User: The target is an Fe-S oxidoreductase from an unclassified Sulfuricurvum: MQTVIPATATTPKITIDKSRNFFSFEGESFPEDVKAFFDPIMSPIESHLRSLNDSQVTFEFFLTYFNSASTKVFFNLFTLLEDVSEFNLINVDWKFHAEDDTAEEFGREFQEDLSNVNFNFVAI
The starting binder is a nanobody, numbered sequentially: EVKLVESGGGLVQPGGSLRLSCAASGSTFNAIFMGWYRQTPGKQRDLVADILRSGRTFYGDSVKGRFTISRDNTKNTVYLQMNSLKPEDTAVYYCYGLGRGGKDYWGQGTQVTVSS

Modelled complex:
């Protein structure tokens, strides 16, 4: 079963497909209350990922802007992905417009502390 | 050890202005974001404004058009120019830095009080 949370002016489109281990975040992220928006989304994802063993998981990101509060949420998510990569094959596709140097640099910053996560850069 | 030191808070009348400054100690600190959060009694800290290393900015809806954030990367310093202050801007303002690996750095806070 796939769950799609539609984008708003301040929040990304989020796709959650636990049966296929596919998750995506697309658009802009600067919600007024980052905790209220993200906690209900991230908590079930964490529970699902920590229940997996010998599984393949794919996260896709195509983020054009996000503020510091959202950036912290994504750092926490990547820490979780590194944790679960000990028992699972974790793929991250970091998509960005080819001319968006800032988005690419964010991907490089997120990748820096990840050793077991397959982090792929996809210029569009 | 990185320490964030705020200055510029105080008491001001409605419609007035204040300029907050925050300097990071430690010459090697290179924050991804620097910014300001504020907290009123009984509430969580809210993001007021932040500024990316590249200069891209974000402002909370309640301060857009009245507040301006800027940063000097060579001094590891962030500034918040607060104009047209309202009583609802009364809060403790915390300097914030987001460093490598997502590590949070917080100042001790500076009180801003907007009152006639």
């Amino acid at each position: 079963m796939q769950t799609v949370i539609p984008a708003t002016a301040t929040t990304p489109k989020i796709t959650i497909d636990k049966s296929r281990n596919f998750f995506s975040f697309e658009g802009e992220s600067f919600p007024e209350d980052v905790k209220a928006f993200f906690d209900p989304i991230m908590s079930p994802i964490e529970s699902h990922l920590r229940s997996l063993n010998d599984s393949q998981v794919t996260f896709e990101f195509f983020l054009t802007y996000f503020n510091s509060a959202s950036t912290k949420v994504f750092f926490n998510l990547f820490t979780l992905l590194e944790d679960v990569s000990e028992f699972n094959l974790i793929n991250v596709d970091w998509k960005f417009h080819a001319e968006d140097d800032t988005a690419e640099e964010f991907g490089r910053e997120f990748q820096e502390d990840l050793s077991n996560v397959n982090f792929n850069f996809v210029a569009i | 050890e990185v320490k964030l030191v705020e200055s510029g808070g105080g008491l001001v009348q409605p419609g007035g202005s204040l300029r907050l400054s925050c300097a990071a100690s430690g010459s090697t600190f290179n924050a991804i974001f620097m910014g300001w959060y504020r907290q009123t009694p009984g509430k969580q800290r809210d993001l007021v404004a932040d500024i990316l290393r590249s200069g891209r900015t974000f402002y909370g809806d309640s301060v857009k058009g009245r507040f301006t954030i800027s940063r000097d990367n060579t001094k590891n310093t962030v500034y918040l120019q607060m104009n047209s202050l309202k009583p609802e801007d009364t809060a403790v303002y915390y300097c914030y830095g987001l460093g490598r690996g997502g590590k949070d750095y917080w100042g001790q806070g500076t009180q801003v009080t907007v009152s006639s």

Reply: All structures and changes in binding here are predictions, not measurements.

User: Were the binder to carry K103F, how would it fare against the starting design?

Reply: Likely better, so K103F is carried forward. Both side chains only graze target K72, and binder D104 loses its salt bridge to that lysine, so the contacts don't explain the gain.

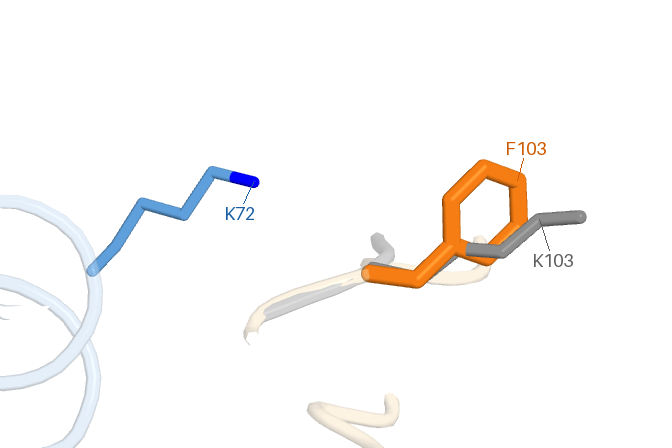
K103F beside target K72, with the old side chain gray, the new one orange and the target blue. Throughout, dashed lines are the polar contacts of just the one model drawn; the text follows the consensus of the predictions, so the two can differ.

User: Is the F33H version a better binder than the running best?

Reply: No, it is predicted to be poorer. Histidine keeps phenylalanine's packing against target N67, S68, T71 and F106 and adds a hydrogen bond to T71. Other contacts form too, but binder D50 loses a hydrogen bond to target S68 and binder F58 leaves target F30, which may outweigh them.

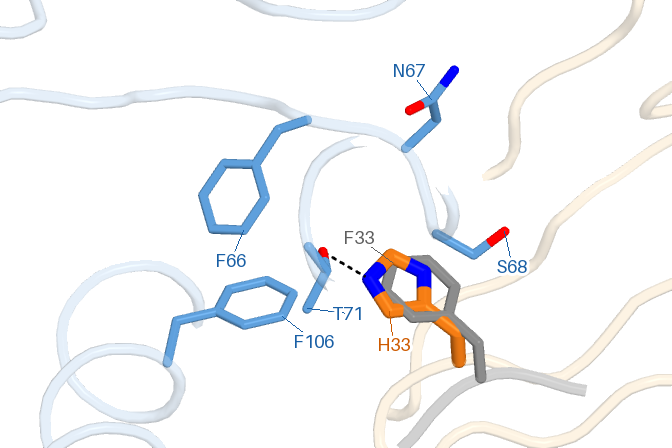
F33H with target N67, S68, T71 and F106.

User: How does D104E change affinity?

Reply: It probably leaves it unchanged, so D104 stays. The longer glutamate rests against target K72, which aspartate hardly reaches, without apparent benefit.

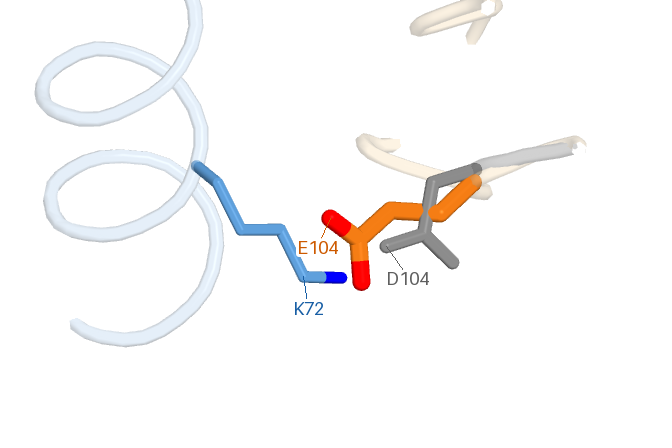
D104E beside target K72.

User: Is binding enhanced by G101Y?

Reply: No, predicted binding is diminished. Glycine only brushes target F75 and D113. Tyrosine lies against D113, but binder R100 loses its packing with target E112, suggesting that the ring disturbs CDR3.

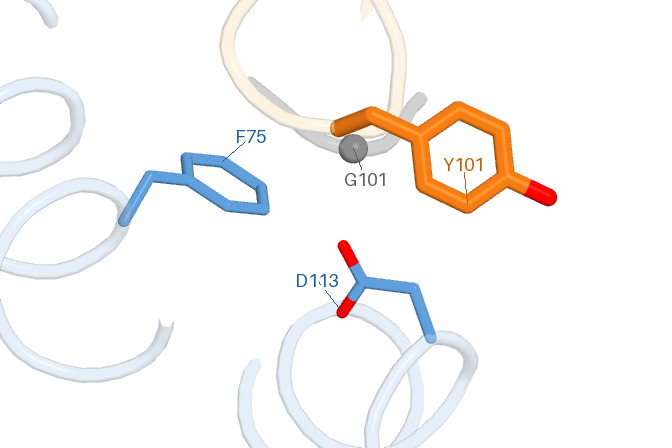
G101Y with target F75 and D113.

User: What is the expected outcome of F33N?

Reply: Probably greatly diminished binding. The CDR1 phenylalanine sits against target N67, S68, T71 and F106, whereas the asparagine variant has no reliable placement. A small polar side chain presumably cannot fill that space.

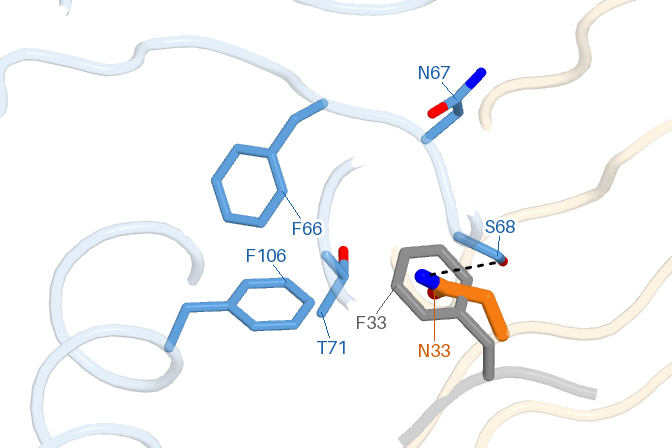
F33N with target N67, S68, T71 and F106.

User: Is R56M likely to strengthen binding?

Reply: No, it probably weakens it. Methionine still lies against target Y65, and binder L52 gains contact with target T102, but arginine's hydrogen bond to the target T64 backbone disappears. This CDR2 position seems to benefit from a polar tip.

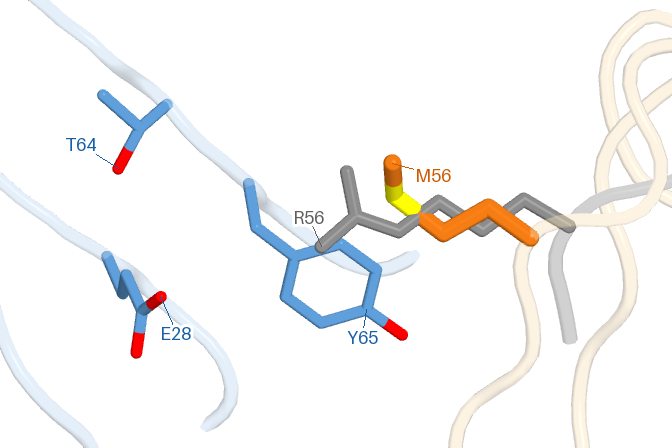
R56M with target E28, T64 and Y65.

User: How would D50N fare against the running best?

Reply: Likely far worse. This CDR2 aspartate hydrogen-bonds to both the backbone and side chain of target S68, while the variant cannot be placed with confidence. Asparagine is nearly the same size, so the carboxylate, with its two accepting oxygens, appears to be what matters.

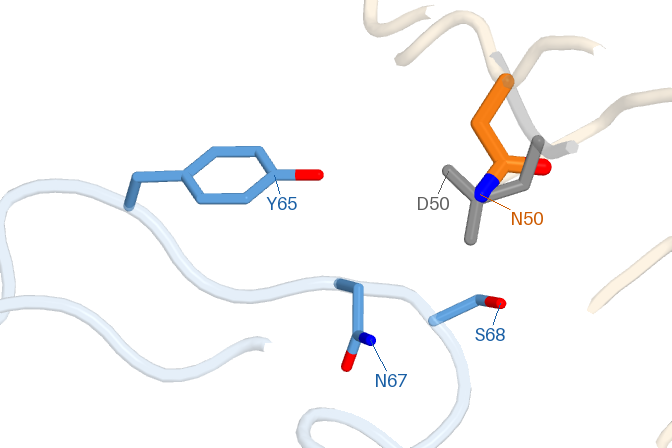
D50N with target Y65, N67 and S68.

User: Does G102L make a better binder?

Reply: No, it is predicted to make a much poorer one. Leucine keeps glycine's backbone hydrogen bond to target K72 and adds packing against target F75 and F110, but binder R100 no longer rests on target E112. The loop may need glycine's flexibility, though the contacts hardly explain so large a drop.

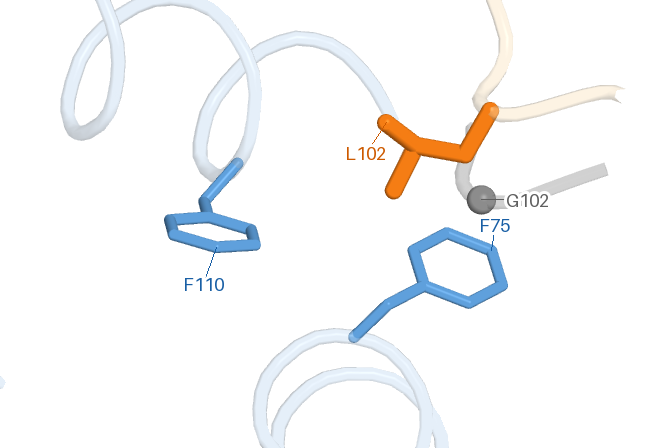
G102L with target F75 and F110.

User: How do T57V and G101N together change affinity?

Reply: They probably lower it sharply. Binder T57 only skims target Y65, as binder G101 does target F75 and D113. The variant gives no trustworthy complex, and neither substitution can be blamed alone.

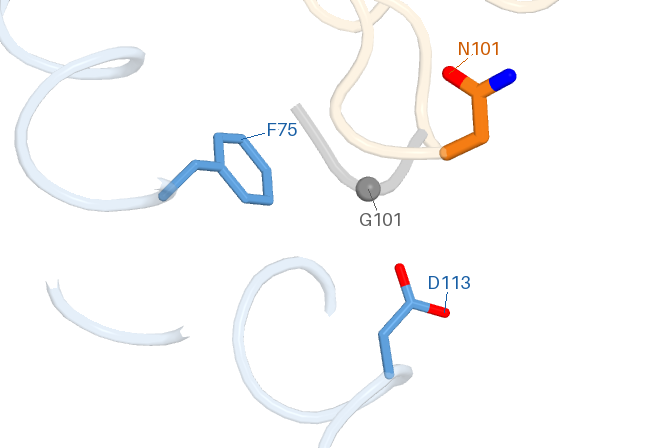
G101N laid onto the earlier design's pose, with target F75 and D113.

User: Is binding enhanced by L52Q with F58Y?

Reply: Yes, predicted binding is enhanced, and both join the running best. Glutamine keeps leucine's contact with target F106, adds target Y65 and hydrogen-bonds to the target F66 backbone. Tyrosine keeps phenylalanine's packing against target F30 and N67, gives up Y65 and hydrogen-bonds to target E32.

Elsewhere, binder R56 and D104 form salt bridges with target E28 and K72 respectively, and the binder D61 backbone bonds to target E32. Adding hydrogen bonds while preserving packing plausibly helps, but this trial cannot divide the credit.

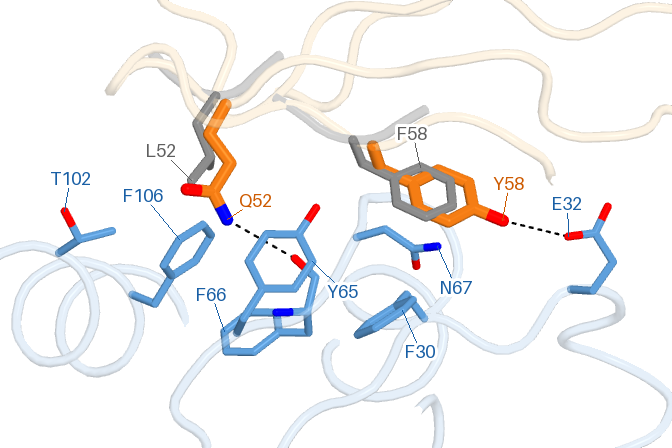
L52Q and F58Y with target F30, E32, Y65, F66, N67 and F106.

User: What is the expected outcome of Y58N?

Reply: Probably diminished binding. Asparagine retains target N67 but loses the packing against F30 and the hydrogen bond to E32, apparently being too short. The backbone bond from binder D61 to target E32 also goes.

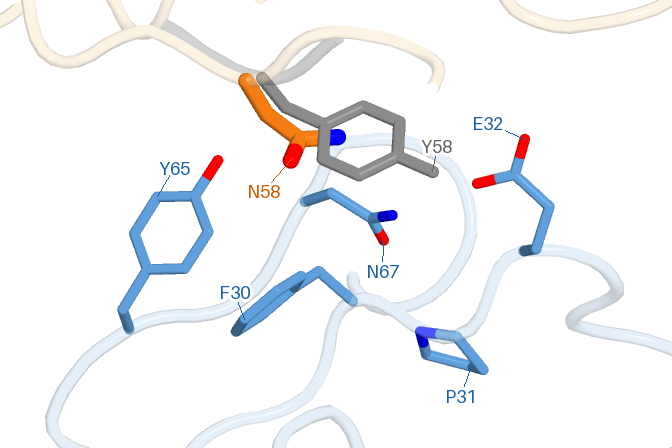
Y58N with target F30, E32 and N67.

User: Is Y58H with G101F likely to strengthen binding?

Reply: No, it probably weakens it greatly. Histidine contacts target F30, Y65 and N67, but target E32 loses its hydrogen bonds to binder positions 58 and 61. Binder F101 presses against target D113, which glycine only brushes. Either substitution, or both, could be responsible.

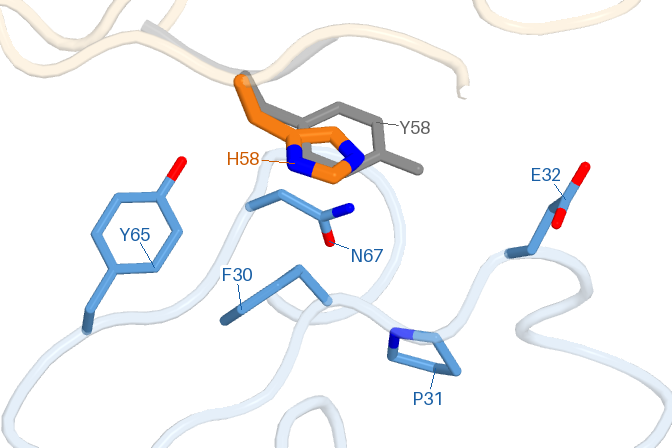
Y58H with target F30, E32, Y65 and N67.

User: Were the binder to carry Y58M, how would it fare?

Reply: Likely worse than the running best. Methionine lies against target F30 and Y65 but gives up N67, and the same hydrogen bonds to target E32 vanish. Hydrophobic contact alone seems a poor replacement for tyrosine's ring and hydroxyl.

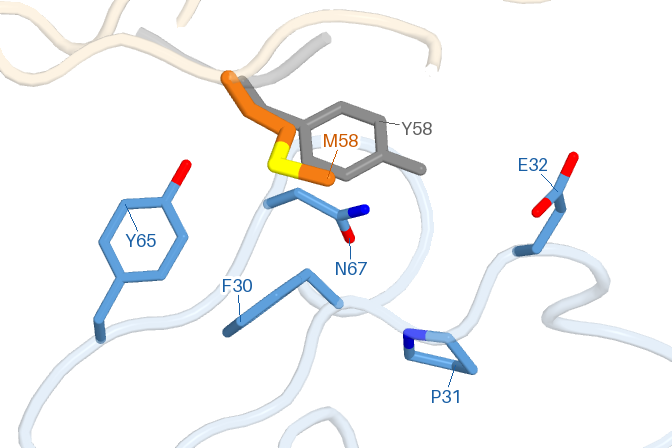
Y58M with target F30, E32, Y65 and N67.

User: Is the version with I32Y and G101M a better binder?

Reply: No, it is predicted to be poorer. Tyrosine keeps isoleucine's contacts with target F75, F106 and E109 and hydrogen-bonds to E109. Binder M101 adds packing and a backbone hydrogen bond with target D113. Binder F33 also reaches target F66, and binder R53 pairs with target E105, while only the bond from binder D61 to target E32 is lost. These contacts neither explain the decline nor single out a substitution.

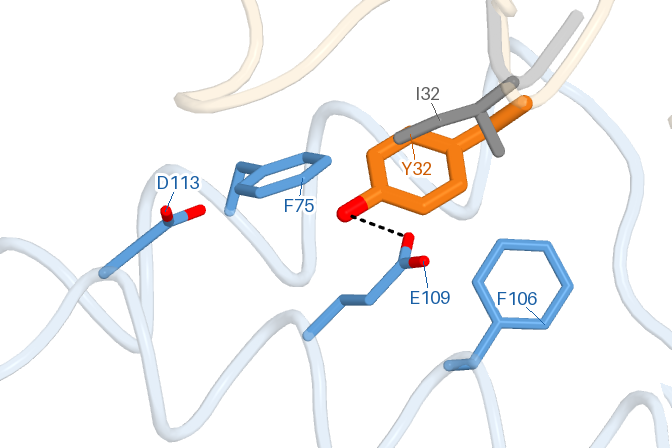
I32Y with target F75, F106 and E109.

User: How does D50K change affinity?

Reply: It probably lowers it steeply, and no dependable binding arrangement emerges. Lysine is long, positive and unable to accept the hydrogen bonds that aspartate takes from target S68, which again points to the carboxylate.

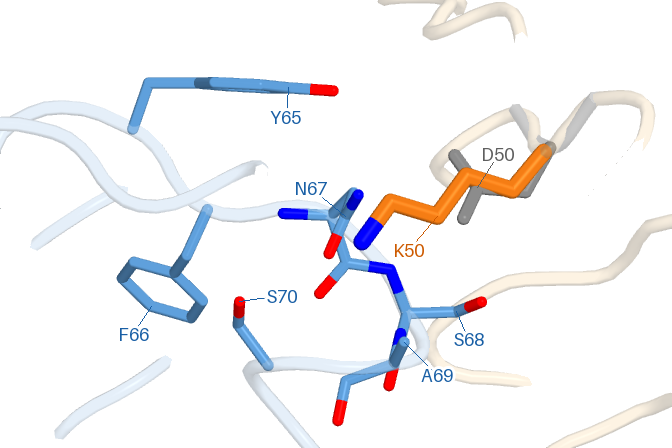
D50K laid onto the earlier design's pose, with target N67, S68 and A69.

User: Is binding enhanced by I32L?

Reply: Yes, modelled binding is enhanced, and I32L is carried forward. Leucine meets target F75, F106 and E109, just as isoleucine does. Its different branching may fit the aromatic rings better, but the contacts show no difference.

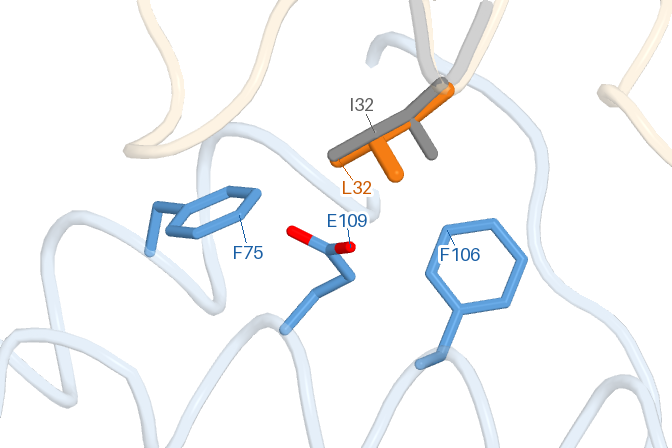
I32L with target F75, F106 and E109.

User: What is the expected outcome of G101A?

Reply: Probably unchanged binding, so G101 stays. Like glycine, alanine scarcely meets target F75 and D113, suggesting that a methyl group fits but adds nothing.

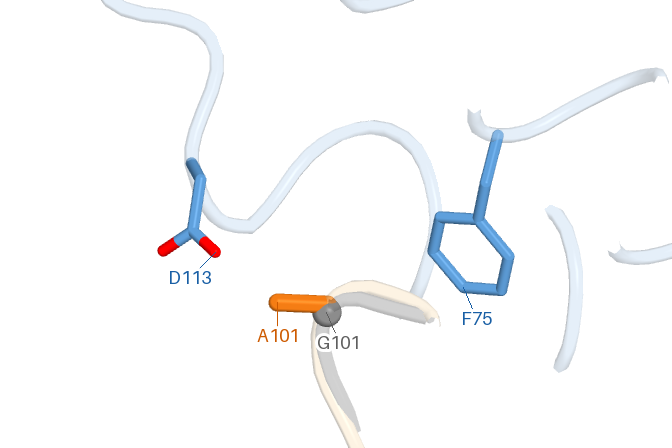
G101A with target F75 and D113.

User: Which design is best overall, and what does this target want from a binder?

Reply: The best carries I32L, L52Q, F58Y and K103F, and is predicted to bind far better than the start, with a confidently modelled interface: EVKLVESGGGLVQPGGSLRLSCAASGSTFNALFMGWYRQTPGKQRDLVADIQRSGRTYYGDSVKGRFTISRDNTKNTVYLQMNSLKPEDTAVYYCYGLGRGGFDYWGQGTQVTVSS

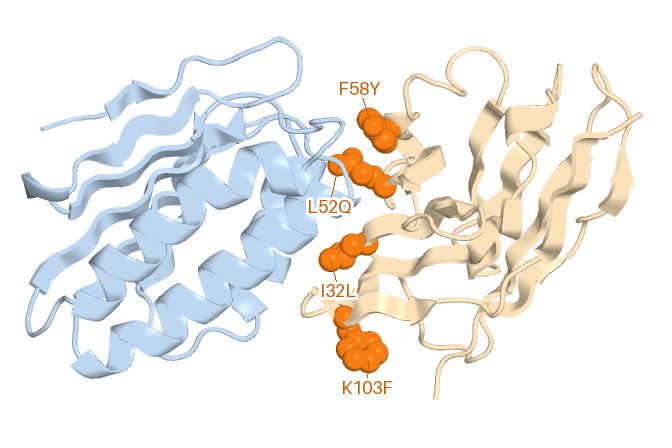
The final complex, with the target pale blue, the binder pale orange and the changed side chains as orange spheres.

The predictions favor an interface built on binder D50, whose carboxylate holds target S68, and binder F33, whose ring lies against target residues 66 to 68, T71 and F106. Beside it, leucine at binder position 32 suits the aromatic patch of target F75 and F106. In CDR2 they favor side chains that combine packing with polar contacts: binder Q52 for target Y65 and F66, binder R56 for target Y65 and E28, and binder Y58 for target F30 and E32.

Complementary charges complete the modelled interface, with binder R53 meeting target E105, binder R100 meeting target E109 and E112, and an acid at binder position 104 meeting target K72. Phenylalanine is favored over lysine at binder position 103, for unclear reasons.

In the binder, the predictions argue against replacing D50, making position 33 polar, removing the charged tip of R56 or trading away Y58. They also favor keeping position 101 small and position 102 as glycine, since bulk there can add contacts yet lower predicted affinity.